# A helical minibinder against phosphoribosylglycinamide formyltransferase

The surface this binder covers on phosphoribosylglycinamide formyltransferase is a cluster of loops bordered by helices. It includes a basic stretch rich in arginine and lysine, an exposed tyrosine, and a helix carrying acidic side chains. The binder is a helical protein of 83 residues that lays its first two helices across this surface.

Target sequence: MAPQTKLTVLISGSGTNLQALIDACNNSTLPSTTIVRVISDRKAAYGLQRASNAGIPTHYHNYPSYKKQHPPSENRDESKAREEYDADLASLILADSPDLVVCAGWMRVLSSRYMQAMEAAGVRSINLHPALPGEYPGKDAIQRAHADWQAGTGVSGEKKRTGVMIHYVILEVDEGAWIVQKEIPFVEGEDEDVARFEDKVHAVEHKAIVEGTGKAIEELWKKRSEAK

Starting binder sequence: MSPEEIIQMKERELIKIFVASHREYLEEAESEEDMLSTLNRALYDFKNEVREPGFSSEIYEEFEEIVRELHKEAVRELREKNA

All structures and binding outcomes here are computed predictions, and none has been measured. Each trial makes one swap in the template, meaning the best design so far, and is judged against it.

## Trial 1: Y44F

Binder Tyr44, on helix 2, lies against target Glu198, Asp199 and His202, and hydrogen-bonds to the side chain and backbone of Asp199. When Y44F is applied, binding is predicted to weaken, so the template keeps tyrosine.

The variant has no reliable pose from which to read contacts. Since phenylalanine lacks only the hydroxyl, the likely cost is the hydrogen bonding to Asp199.

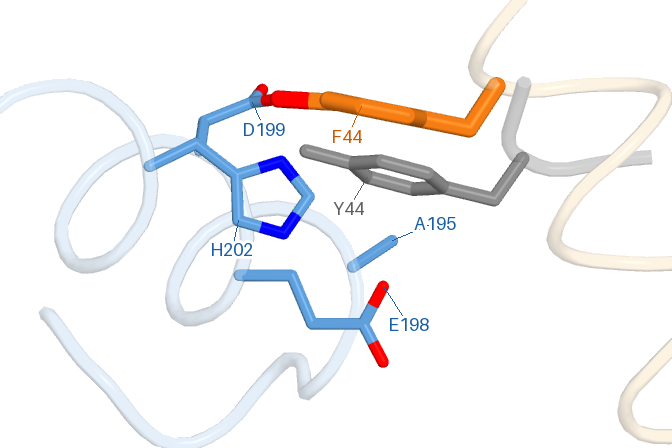
Y44F beside target Ala195, Glu198, Asp199 and His202, with the old side chain gray, the new one orange and target residues blue. The close-ups each come from a single predicted structure, whose polar contacts are dashed; only those that persist from model to model count as bonds in the text.

## Trial 2: E49Q

Binder Glu49, also on helix 2, only grazes target Ser14, Thr16 and Arg50. With E49Q in place, predicted binding is about the same, and the swap is not kept.

The glutamine rests against target Tyr46 and hydrogen-bonds to Arg50. These gains may simply offset the loss of a negative charge near that arginine.

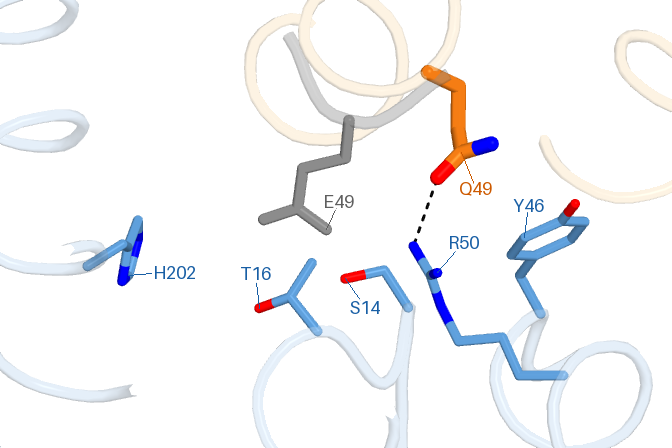
E49Q with target Ser14, Thr16, Tyr46, Arg50 and His202.

## Trial 3: Y44N

This swap puts a small amide where binder Tyr44 meets target Glu198, Asp199 and His202. Following Y44N, the binder is expected to hold less tightly, and the template stands.

No dependable pose emerges. Asparagine can form hydrogen bonds, but it probably cannot reach as far as the tyrosine hydroxyl or replace the ring's packing surface.

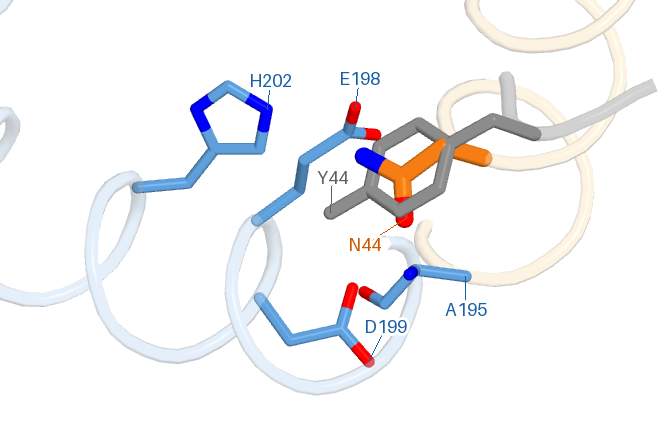
Y44N with target Ala195, Glu198, Asp199 and His202.

## Trial 4: I17Y

Binder Ile17, on helix 1, sits against target Tyr46. When I17Y is applied, modelled binding is essentially unchanged, so isoleucine stays.

The new tyrosine still meets Tyr46 and also reaches target Gln49. The position seems to have room for a larger side chain without gaining much from it.

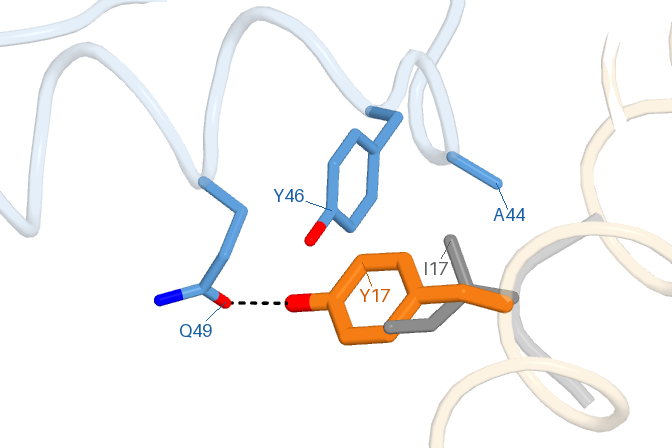
I17Y with target Ala44, Tyr46 and Gln49.

## Trial 5: I66T

Binder Ile66 belongs to helix 3 and has no persistent contact with the target. With I66T in place, the binder is predicted to bind better, and this design becomes the template.

Threonine makes no lasting contact either, so the interface does not explain the gain. An indirect effect on how the binder's helices settle together is possible.

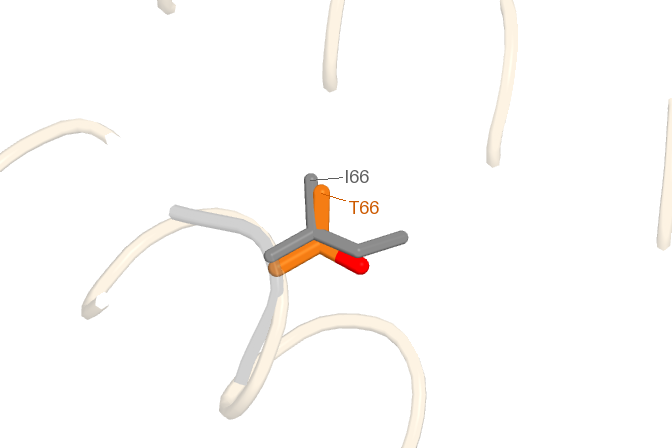
I66T, with no target residue near enough to be drawn.

## Trial 6: P53Q

Binder Pro53, on helix 2, does not consistently touch the target. Following P53Q, binding is expected to tighten, and the swap joins I66T in the template.

Gln53 hydrogen-bonds to target Tyr46. Elsewhere, binder Tyr44 loses its packing against target Asp199, and binder Asp45 its packing against target Ser14. The new bond may outweigh those losses, and removing proline may also ease the helical backbone.

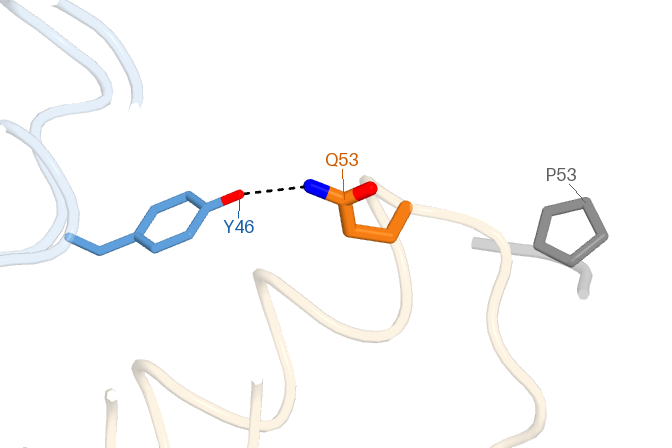
P53Q near target Tyr46, with the old binder laid onto the new pose.

## Trial 7: Y44T

In this template, binder Tyr44 contacts target Ala195, Glu198 and His202 and hydrogen-bonds to Asp199. When Y44T is applied, computed binding weakens, and the swap is dropped.

Threonine only brushes Ala195, Glu198 and Asp199, although binder Phe18 picks up contact with target Ser14. As with asparagine, a short polar side chain seems unable to span the gap.

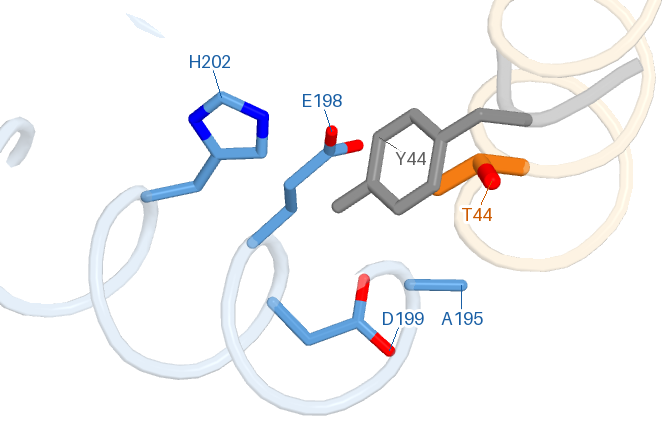
Y44T with target Ala195, Glu198, Asp199 and His202.

## Trial 8: F18M

Binder Phe18, on helix 1, presses against target Tyr46 alongside binder Leu14 and Ile17. With F18M in place, predicted binding is far worse, so phenylalanine remains.

The variant cannot be placed on the target with confidence. Methionine is hydrophobic but flexible, which suggests that this patch depends on the shape and rigidity of the aromatic ring.

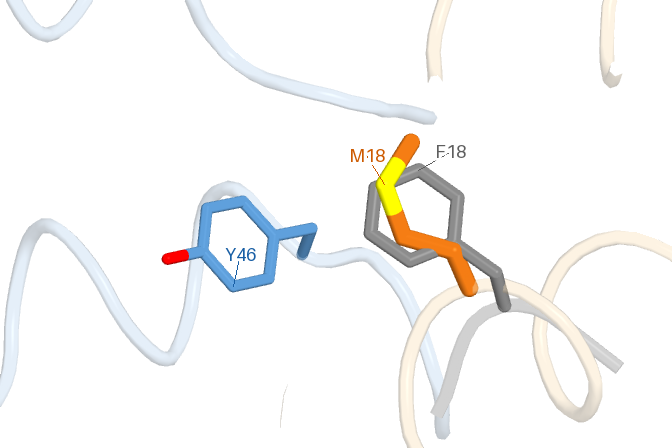
F18M beside target Tyr46.

## Trial 9: S37R

Binder Ser37, on helix 2, hydrogen-bonds to target Asp140. Following S37R, the binder is expected to bind less tightly, and the template keeps serine.

Arginine does form a salt bridge with Asp140, but binder Glu24 loses its backbone hydrogen bond to target Arg42. Fitting in the long side chain may shift the binder enough to cancel the benefit of pairing charges.

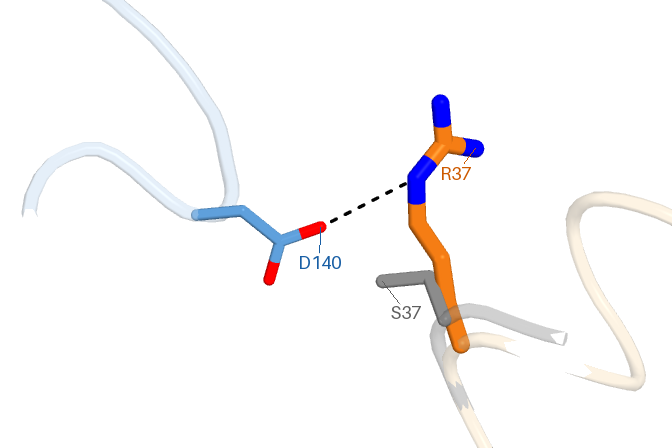
S37R beside target Asp140.

## Trial 10: Y44R

Here a positive charge replaces binder Tyr44, which lies along target Ala195, Glu198 and His202 and bonds to Asp199. When Y44R is applied, binding is predicted to weaken, leaving the template unchanged.

Arginine leans on Glu198 and forms a salt bridge with it, while binder Asn48 gains a hydrogen bond to target Asp199. The tyrosine's other contacts disappear. Taken with phenylalanine, asparagine and threonine, this suggests that the site favors a ring and a hydroxyl together.

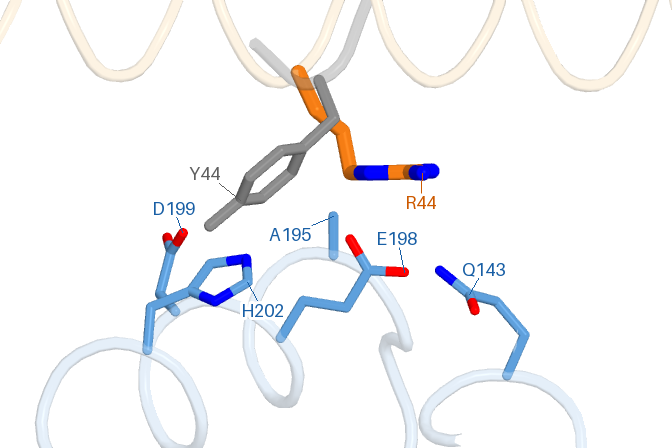
Y44R with target Gln143, Ala195, Glu198, Asp199 and His202.

## Trial 11: R41L

Binder Arg41, on helix 2, pairs with target Glu198 in the starting design, but in the current template it just skims target Met107. With R41L in place, modelled binding is much worse, and arginine is retained.

There is no trustworthy pose, and so light a contact does not explain so large a loss. Arginine may supply a useful positive charge near the target's acidic residues.

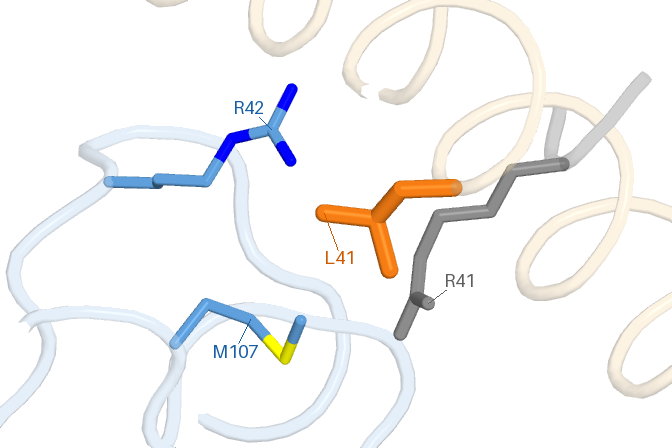
R41L with target Arg42 and Met107.

## Trial 12: E28D

Binder Glu28, on helix 1, forms salt bridges with target Arg42 and Arg108. Following E28D, the binder is expected to hold about as tightly as the template, which keeps glutamate.

Aspartate preserves those bridges and also nestles against Arg42, while binder Asp45 regains contact with target Ser14. Charge appears to matter more than length here.

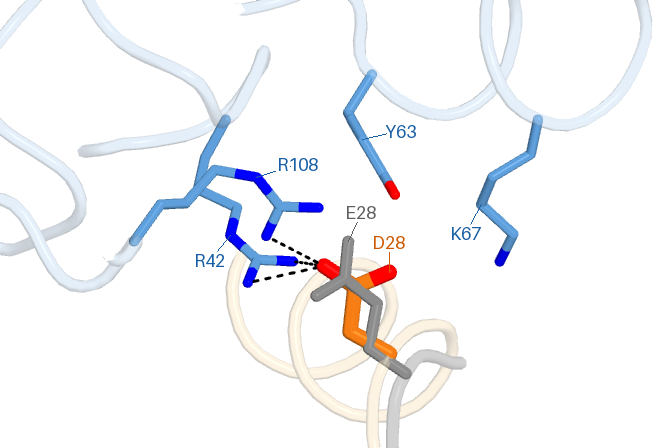
E28D with target Arg42, Tyr63, Lys67 and Arg108.

## Trial 13: E24D

Binder Glu24, on helix 1, lies against target Arg42 and Lys43. It hydrogen-bonds to the backbone of target Lys43 and Ala44, and its own backbone bonds to Arg42. When E24D is applied, predicted binding weakens, and the swap is set aside.

Aspartate scarcely reaches that loop, and contacts gained by binder Ile17, Glu28 and Tyr44 do not compensate. Backbone partners cannot move as freely as arginine side chains, which may be why shortening hurts here but not at binder position 28.

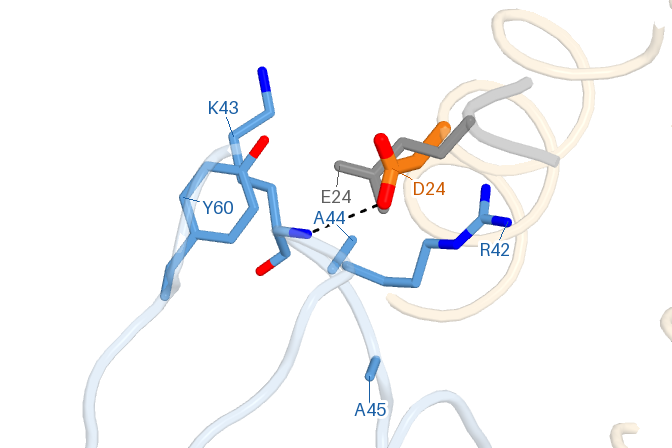
E24D with target Arg42, Lys43, Ala44, Ala45 and Tyr60.

## Trial 14: E28K

This swap reverses the charge of binder Glu28, the partner of target Arg42 and Arg108. With E28K in place, the binder is predicted to bind worse, so glutamate stays.

Lysine finds no stable contact, and the binder adopts a different pose. Lost salt bridges and repulsion from the arginines are the likely causes, consistent with aspartate being tolerated.

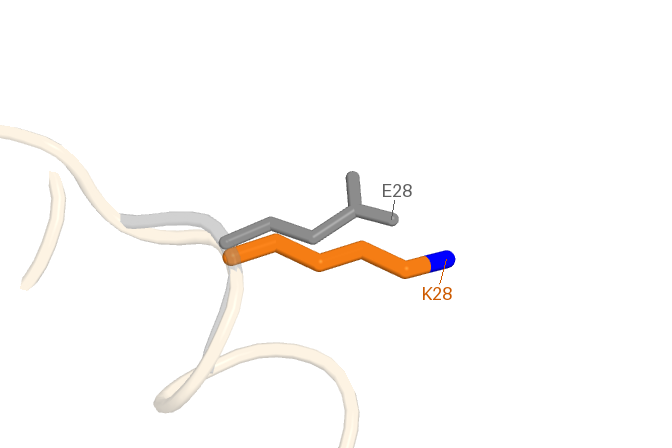
E28K, with the old binder laid onto the new pose and no target residue near enough to be drawn.

## Trial 15: Y25F

Binder Tyr25, on helix 1, rests on target Arg42 and hydrogen-bonds to the backbone of target Ser12. Following Y25F, binding is expected to be far tighter, and the swap enters the template.

Phenylalanine gives up the hydrogen bond and fits against target Ser12, Arg42 and Met107. Packing also returns between binder Tyr44 and target Asp199, and between binder Asp45 and target Ser14. Without a hydroxyl to accommodate, the ring probably seats better and lets helix 2 settle too.

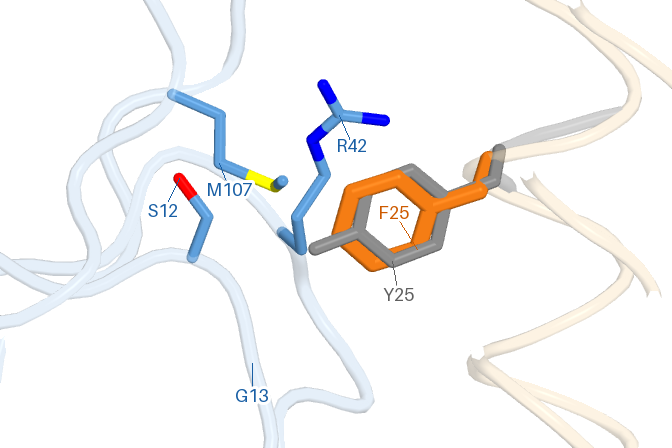
Y25F with target Ser12, Gly13, Arg42 and Met107.

## What this target wants from a binder

The best design carries Y25F/P53Q/I66T. Its modelled interface is confident, and it is predicted to bind far better than the starting design.

Final binder sequence: MSPEEIIQMKERELIKIFVASHREFLEEAESEEDMLSTLNRALYDFKNEVREQGFSSEIYEEFEETVRELHKEAVRELREKNA

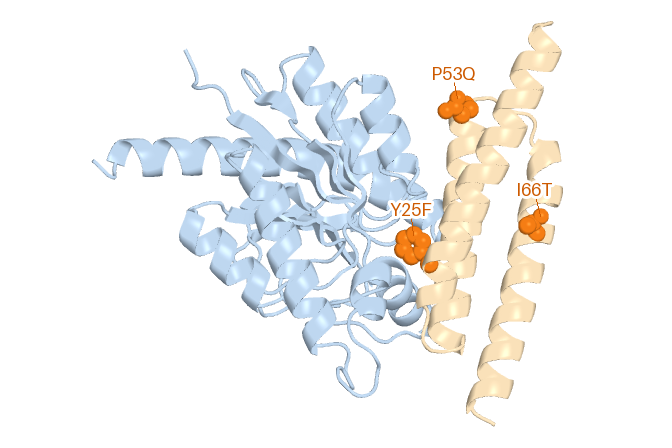
The whole final complex, with the target pale blue, the binder pale orange and the Y25F/P53Q/I66T side chains as orange spheres.

On binder helix 1, the predictions favor an aromatic Phe18 against target Tyr46, and phenylalanine over tyrosine at position 25, among target Ser12, Arg42 and Met107. Binder position 24 needs glutamate's reach to bond with the target's loop backbone, whereas position 28 accepts either acidic residue opposite target Arg42 and Arg108.

On helix 2, they favor Tyr44, with both ring and hydroxyl, against the target helix bearing Glu198, Asp199 and His202. They also favor a small polar Ser37 beside target Asp140, Gln53 bonding to target Tyr46, and Arg41, which in the final complex touches target Met107 and pairs with Asp140. Away from the interface, binder Thr66 is preferred for reasons the contacts do not reveal.

The changes the predictions disfavor in the binder are trading the ring of Phe18 for a flexible chain, shortening Glu24, putting a positive side chain at 28 or 37, making position 41 hydrophobic, and replacing Tyr44. A hydroxyl has to be judged in its setting, since removing it weakens predicted binding at position 44 and greatly strengthens it at position 25.